# Side-Chain Replacements in a Minibinder for a Rad60/SUMO-like Domain

The target is the Rad60/SUMO-like domain-containing protein from Cantharellales.

Target sequence: MPDVKPDIKERKPATQDESEVPDGKVQITVILGEQTFKYAVKPTTAFKKVFETTEKQVAASPGTLRFHYNGQRLRPQQTLEEIEAELDEPVEFHAQLEQIGGA

Starting binder sequence: SMLSYLIDRLERKVMELREKVENFSDEEKKKYMSDLMDIAAEIRELREAVEASGDPVLMLKIRRLMRLYNRLREAMNVAADID

Predicted starting complex, target first:
């Protein structure tokens, strides 16, 4: 008597949709003080474009912001694939002005 | 003055676009992202010229323009599509 397994379609629908992000892209949220910026990027896209676009949006000169992910400083040539971001969860970068402390 | 005129004109453009954004679809918001970036670049150039002028009235006007621009940007805050 063959022991045939039943169907294995027993799962709940996933509703991890993040604000209409195109297929194949991941939403990145950049936080700069009280401001937030949303981007949709491919996992292979270099962060340079994200950094440059953020600087333009805040009317800042190029190279004036630093970006961190999970306490790690990001470099312009890096990608989501390289930093092994968990792509099924929100990706948040923290930006801050590059400046020398007071005094 | 020319700087005051340019600031007022750009402020009007920002306010008009902000009002229209309430009716924008997400596609329209993405379409206008390049316009938003152009506005930000114009503001940076105007701020540099105003700072060089030393005119405190123009400094107040540029600060107001920056605030209105930031509200427009927040209203258009859909995920920008980066290639």
């Amino acid at each position: 008597m063959p022991d045939v397994k039943p169907d294995i379609k027993e799962r709940k629908p996933a509703t991890q949709d993040e604000s209409e992000v195109p297929d194949g892209k991941v939403q990145i949220t950049v936080i700069l003080g009280e401001q937030t910026f949303k981007y949709a990027v491919k996992p292979t896209t270099a962060f340079k474009k994200v950094f440059e676009t953020t600087e333009k949006q805040v009317a800042a000169s190029p190279g004036t912001l630093r970006f961190h992910y999970n306490g790690q400083r990001l470099r312009p040539q890096q990608t989501l694939e390289e930093i092994e971001a968990e792509l099924d969860e929100p990706v948040e970068f923290h930006a801050q002005l590059e400046q020398i402390g007071g005094a | 003055s020319m700087l005051s005129y340019l600031i007022d004109r750009l402020e009007r453009k920002v306010m008009e676009l902000r009002e229209k954004v309430e009716n924008f679809s997400d596609e329209e918001k993405k379409k206008y992202m390049s316009d938003l970036m152009d506005i930000a670049a114009e503001i940076r150039e105007l701020r540099e010229a105003v700072e060089a002028s030393g005119d405190p009235v123009l400094m107040l006007k540029i600060r107001r323009l920056m605030r209105l621009y930031n509200r427009l940007r927040e209203a258009m805050n859909v995920a920008a599509d980066i290639d």

Every structure and every binding outcome below is computed, none measured.

## N to V at position 70

The first candidate replaces N70, on the binder's third helix, with valine. The starting design is the incumbent, and its predicted placement on the target is too uncertain to say what N70 touches. The predicted affinity equals that of the incumbent, which stays in place. V70 finds no lasting contact with the target, so trading a polar side chain for a hydrophobic one probably matters little here.

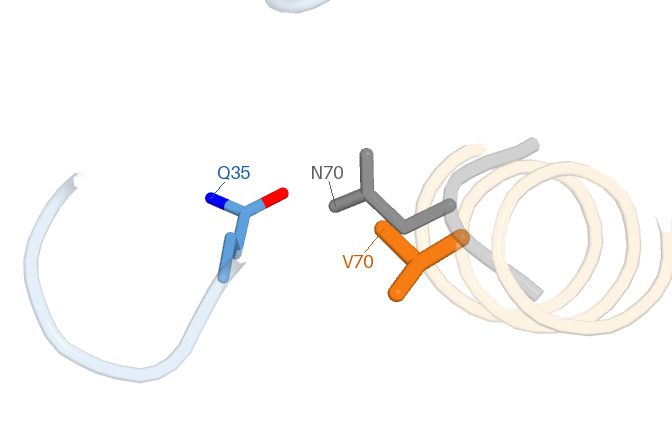
N to V at position 70 of the binder, near Q35 of the target; old side chain gray, new one orange, target residues blue. Each close-up shows one of several predicted models, with close polar atoms joined by dashes; a bond that most other predictions lack is treated as absent in the text.

## L to Y at position 36, with D to T at position 81

This candidate alters L36 on helix 2 and D81 in the C-terminal loop. What either residue touches in the incumbent cannot be read with confidence. Predicted binding to the target is lower, and the starting design is kept. The new placement is no clearer. Tyrosine brings bulk and a hydroxyl to position 36, while threonine removes a negative charge at 81; the pair cannot be separated.

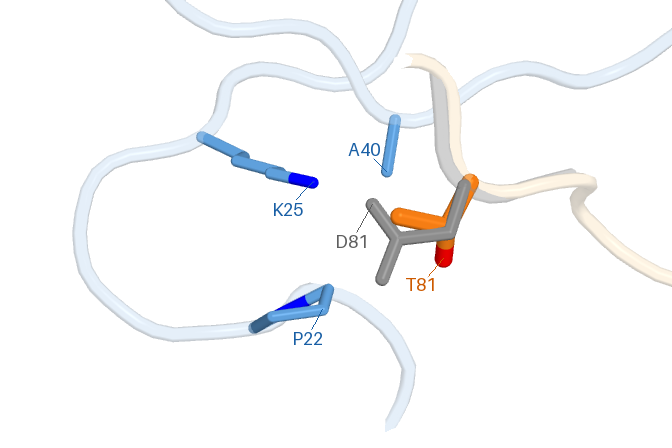
D to T at position 81 of the binder, with P22, K25 and A40 of the target.

## A to E at position 40, with V to I at position 78

Here A40, on helix 2, becomes glutamate, and V78, in the C-terminal loop, becomes isoleucine. The incumbent still offers no dependable contacts for either. In summary, the prediction is a setback, and the starting design remains. The candidate's own placement is also unclear. Glutamate is the more drastic replacement, being larger and charged, and may be the costlier one, but this is only an inference.

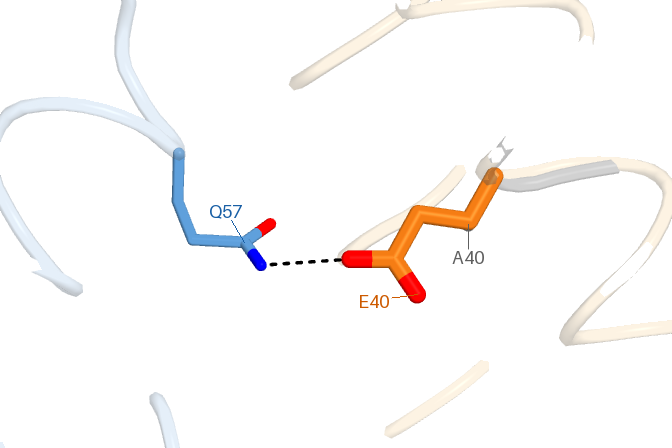
A to E at position 40 of the binder, near Q57 of the target, with the old binder laid onto the new pose.

## N to D at position 70, with I to L at position 82

N70 on helix 3 becomes aspartate, and I82 near the end of the C-terminal loop becomes leucine. Neither has a reliable contact in the incumbent. With both replacements, predicted binding stays level, and the incumbent is unchanged. D70 lies only marginally against the target's Q35. L82 rests against Y39, V41, K49, V50 and T53, and its backbone hydrogen-bonds with that of A40. Leucine and isoleucine are alike in size and hydrophobicity, which may be why little changes.

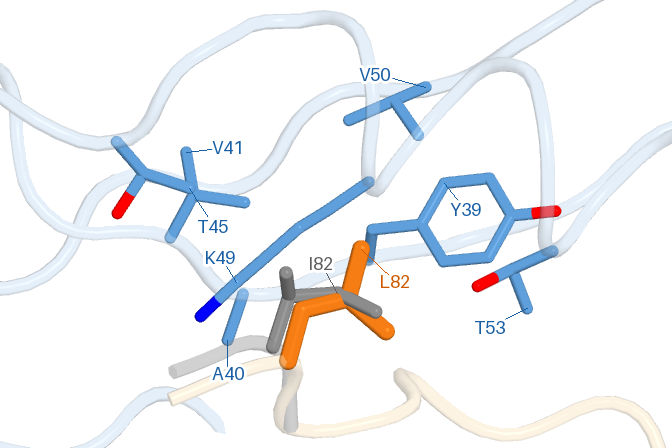
I to L at position 82 of the binder, with Y39, A40, V41, T45, K49, V50 and T53 of the target.

## R to N at position 73, with D to Y at position 81

R73 on helix 3 becomes asparagine, and D81 in the C-terminal loop becomes tyrosine. The incumbent's contacts at both sites remain unresolved. The short version is likely worse binding, by prediction, so the starting design carries on. No trustworthy new contacts emerge. The replacements remove one positive and one negative charge, and this candidate alone cannot say which loss counts.

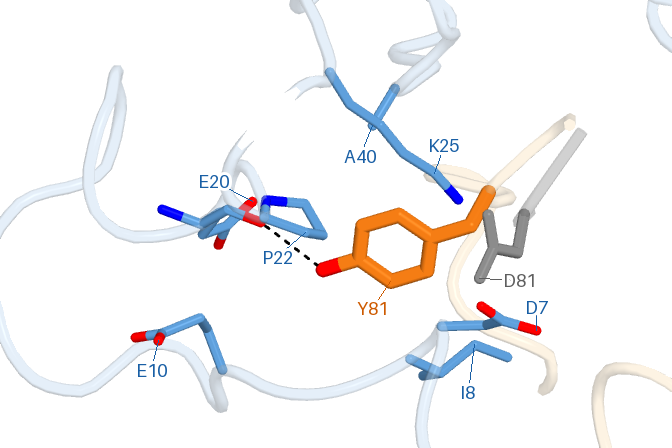
D to Y at position 81 of the binder, with D7, I8, E10, E20, P22, K25 and A40 of the target.

## L to I at position 36

L36, on helix 2, becomes isoleucine, again from an incumbent whose contacts there are undefined. Against the incumbent, the candidate is predicted to be equivalent, and the starting design stays. The new residue's surroundings are equally unsettled. The two side chains have the same size and hydrophobic character, so a small effect is unsurprising.

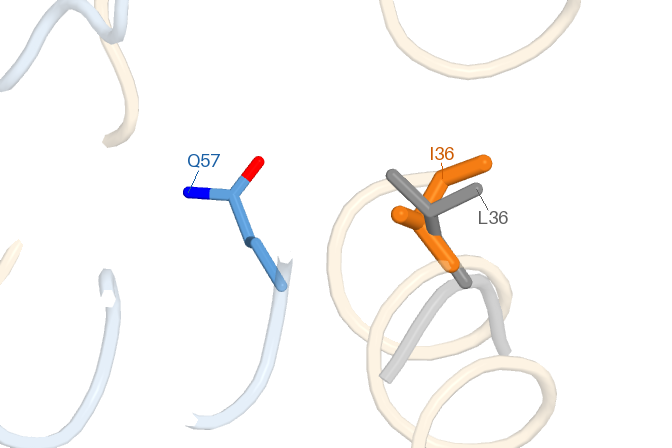
L to I at position 36 of the binder, near Q57 of the target.

## D to Y at position 81

This candidate makes the tyrosine replacement at loop position 81 by itself, with R73 intact. D81 has no dependable contact in the incumbent. The predicted affinity equals the incumbent's, and the starting design is retained. Y81 cannot be placed confidently either. Because tyrosine alone is tolerated, the earlier loss in the paired candidate more likely involves R73, or the combination.

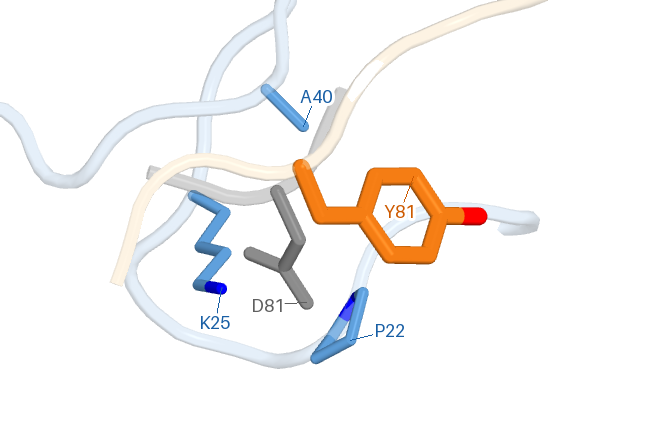
D to Y at position 81 of the binder, with P22, K25 and A40 of the target.

## N to D at position 77

N77, at the start of the C-terminal loop, becomes aspartate. Its partners in the incumbent are unknown. Predicted binding to the target is lower, and the starting design is kept. The candidate yields no reliable contacts, so these do not explain the loss. One possibility is that the added negative charge is unwelcome where a neutral amide was tolerated.

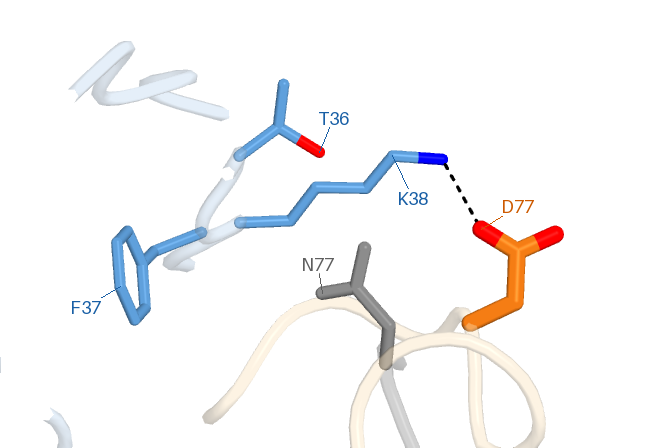
N to D at position 77 of the binder, with T36, F37 and K38 of the target.

## M to D at position 37, with A to H at position 40

Two helix 2 residues change: M37 to aspartate and A40 to histidine. Neither has a defined contact in the incumbent. The summary is a predicted setback, leaving the starting design in place. The new placement is uncertain too. Aspartate replaces a long hydrophobic side chain with a short charged one, and histidine enlarges a small site; either could contribute.

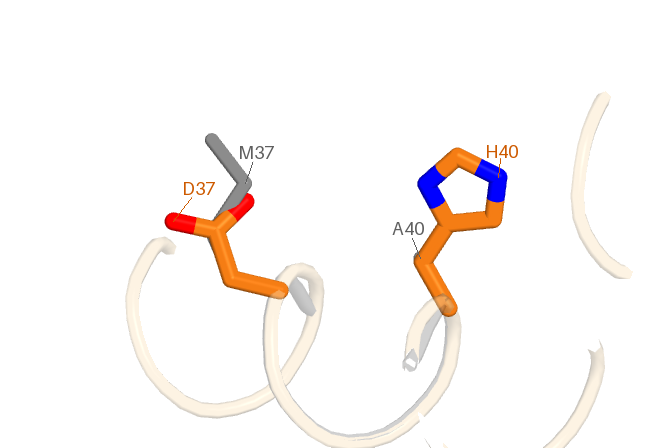
A to H at position 40 and M to D at position 37 of the binder, with the old binder laid onto the new pose and no target residue close enough to be drawn.

## K to N at position 30, with R to T at position 44

On helix 2, K30 becomes asparagine and R44 becomes threonine. The incumbent gives no firm contacts for them. Predicted binding drops, and the starting design again remains. No clear contacts appear in the candidate, so the structure does not explain the loss or divide it between the two sites.

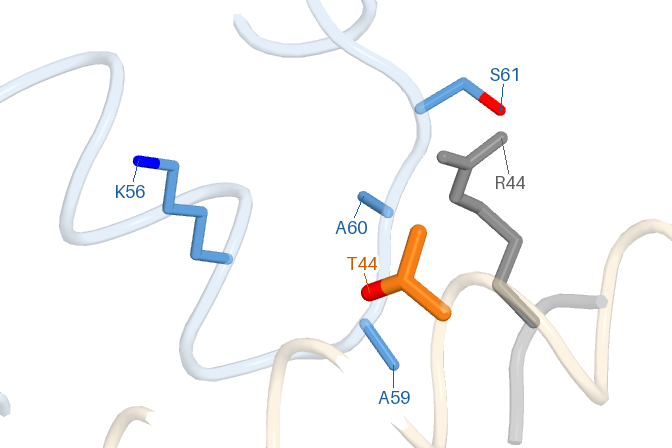
R to T at position 44 of the binder, with K56, A59, A60 and S61 of the target.

## A to L at position 79

A79, in the C-terminal loop, becomes leucine; its contacts in the incumbent are not established. The short version is likely much better binding, by prediction, and this candidate becomes the incumbent. L79 settles against V21, Q27, K38, Y39 and A40 of the target. Leucine offers far more hydrophobic surface than alanine, a probable reason for the gain.

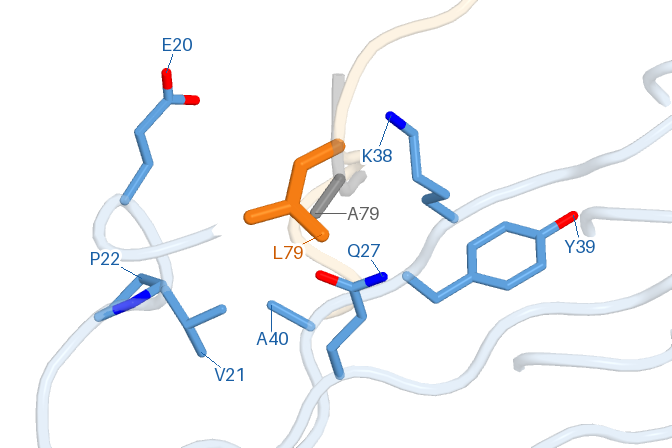
A to L at position 79 of the binder, with E20, V21, P22, Q27, K38, Y39 and A40 of the target.

## A to T at position 40, with R to E at position 44

Both residues lie on helix 2. In the new incumbent, A40 makes slight contact with K56, Q57 and A59, and R44 lies against A59. Against the incumbent, the candidate is predicted to be far weaker, so L79 is carried forward without these replacements. Neither T40 nor E44 keeps a steady contact. M37 also loses K56 and Q57, and the side chain of R73 loses its hydrogen bond to the backbone of T36. Added polarity at 40 and reversed charge at 44 may both disturb this face, but their shares are unknown.

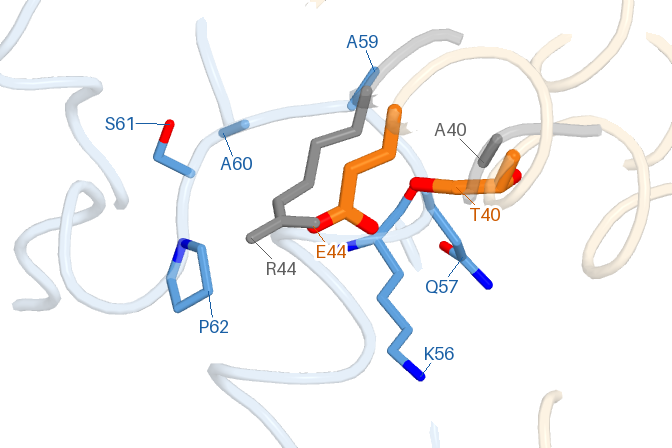
A to T at position 40 and R to E at position 44 of the binder, with K56, Q57, A59, A60, S61 and P62 of the target.

## Y to H at position 69

Y69, on helix 3, rests against the target's Q57 and hydrogen-bonds through its side chain to that residue's backbone. Histidine replaces it. The predicted affinity trails the incumbent's by a wide margin, and the incumbent stands. The candidate has no dependable placement, so H69 cannot be assigned contacts. Histidine is smaller and lacks tyrosine's hydroxyl, which may leave Q57 poorly served.

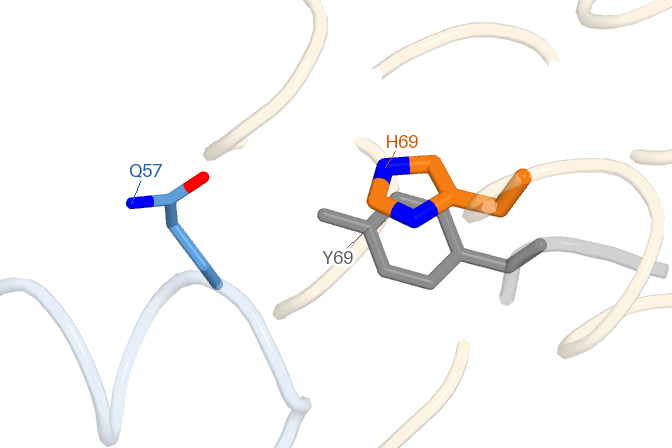
Y to H at position 69 of the binder, near Q57 of the target.

## R to L at position 44, with D to E at position 81

In the incumbent, R44 on helix 2 lies against A59, while D81 in the loop touches K25 and forms a salt bridge with it. They become leucine and glutamate. Predicted binding to the target is higher, and this candidate becomes the incumbent. L44 now meets A60; E81 keeps the salt bridge and adds contact with P22. A40 gains A59, and I82 exchanges T53 for V50, though N77 loses a hydrogen bond to T36. Hydrophobic leucine may suit the alanines, and glutamate preserves the charge, but the gain belongs to the pair.

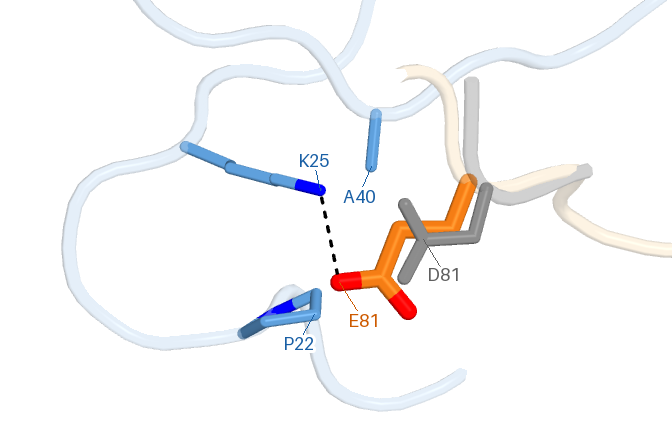
D to E at position 81 of the binder, with P22, K25 and A40 of the target.

## A to Y at position 80

A80, in the C-terminal loop, touches Y39 and shares backbone hydrogen bonds with K38 and A40. Tyrosine replaces it. The summary is a predicted improvement, and Y80 joins the incumbent. The backbone bonds and the Y39 contact persist, while the larger side chain also reaches T53. That extra aromatic surface plausibly accounts for the gain.

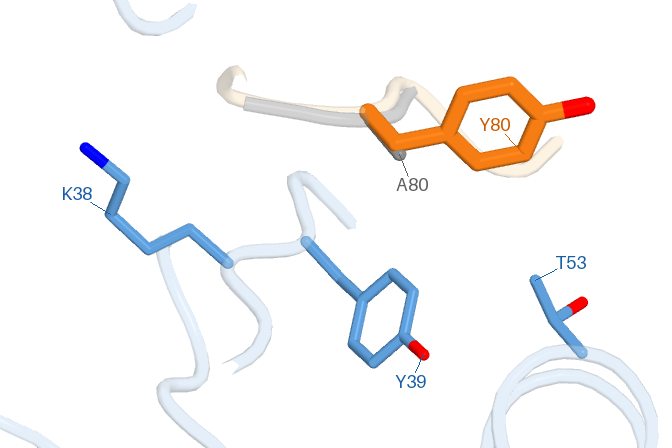
A to Y at position 80 of the binder, with K38, Y39 and T53 of the target.

## Y to I at position 69

Y69 on helix 3 still contacts Q57 and hydrogen-bonds through its side chain to the Q57 backbone. Isoleucine takes its place. Predicted binding drops sharply, and the incumbent is kept. I69 has no steady contact. A40 shifts from A59 to Q57, M66 gains V58, and N77 loses its side chain's hydrogen bond to the T36 backbone. Isoleucine's side chain cannot hydrogen-bond, a likely part of the loss.

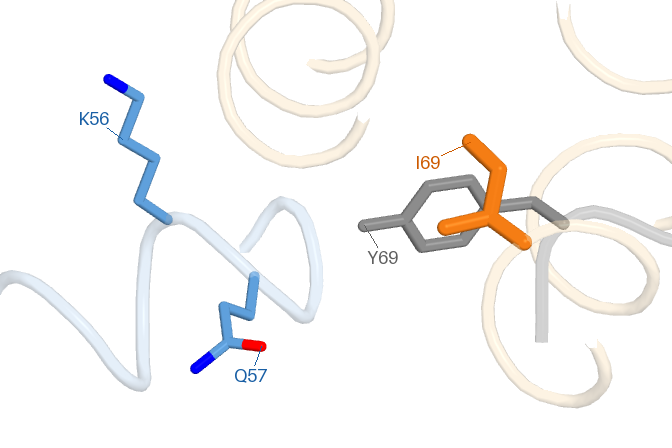
Y to I at position 69 of the binder, with K56 and Q57 of the target.

## Y to H at position 69, in the newer incumbent

The histidine replacement returns, now alongside L44, L79, Y80 and E81. Y69 has the same two interactions with Q57 as before. The short version is likely much worse binding, by prediction, and the incumbent stands. H69 only grazes Q57; M66 loses A59, and N77 loses its bond to the T36 backbone. Histidine is polar and aromatic yet still falls short, suggesting that tyrosine's size and hydroxyl matter together.

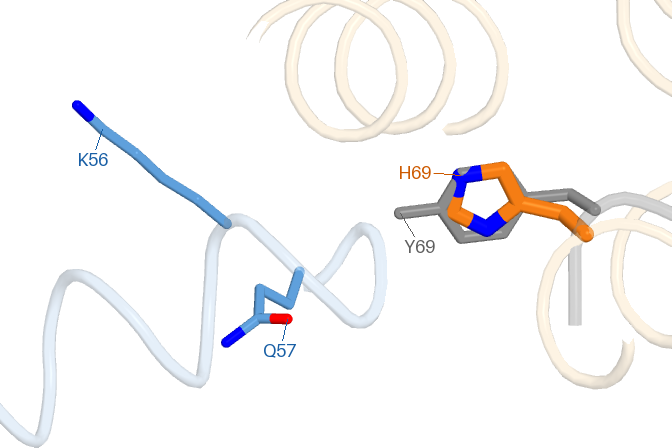
Y to H at position 69 of the binder, with K56 and Q57 of the target.

## L to I at position 44

L44, on helix 2, lies against the target's A59. Isoleucine replaces it. Against the incumbent, the candidate is predicted to be far weaker, so L44 is retained. I44 still touches A59, and the listed contacts do not explain so large a loss. The side chains match in size and hydrophobicity but branch differently, so shape may matter.

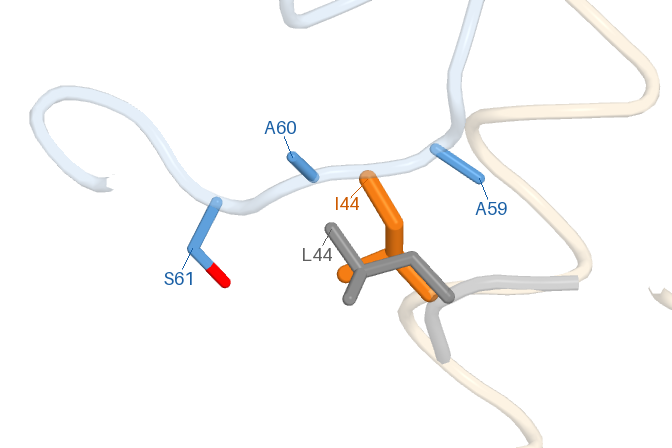
L to I at position 44 of the binder, with A59, A60 and S61 of the target.

## The final design

The overall best is the incumbent carrying L44, L79, Y80 and E81, predicted to bind far better than the starting design.

Final binder sequence: SMLSYLIDRLERKVMELREKVENFSDEEKKKYMSDLMDIAAEILELREAVEASGDPVLMLKIRRLMRLYNRLREAMNVLYEID

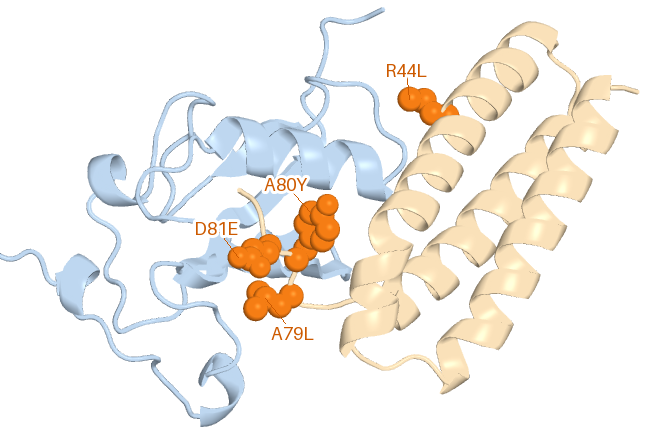
The whole final complex, with the target pale blue, the binder pale orange, and the side chains that differ from the start shown as orange spheres.

## What this target wants from a binder

The predictions favor a C-terminal loop that lies along the target's strand residues K38 to A40, braced by two helices against the stretch from T53 to A59. In the loop, position 79 wants a sizeable hydrophobic side chain such as leucine, and position 80 gains from tyrosine. Position 82 suits a hydrophobic residue against Y39, V41, K49 and V50; leucine appears tolerable there, though it was tried only alongside another change. An acidic residue at 81 can pair with K25, as D83 also does, but the neutral result for tyrosine in the uncertain starting pose makes this a preference, not a rule.

On helix 3, Y69 is the clearest requirement: both histidine and isoleucine are predicted to cost heavily. R73 reaches Q35, T36 and Q57 and is best kept, although its only replacement came in a pair. N77 bonds to the T36 backbone, and aspartate there is predicted to weaken binding.

On helix 2, M37 lies against T53, K56 and Q57, where a hydrophobic side chain seems apt. A40 should probably stay small, since every larger replacement tried came with a loss, always beside another change. Leucine suits position 44 near A59, while isoleucine is predicted to be much worse. The main things to avoid are charge or added bulk on the helix 2 face, and any substitute for Y69 that gives up its size or its hydroxyl.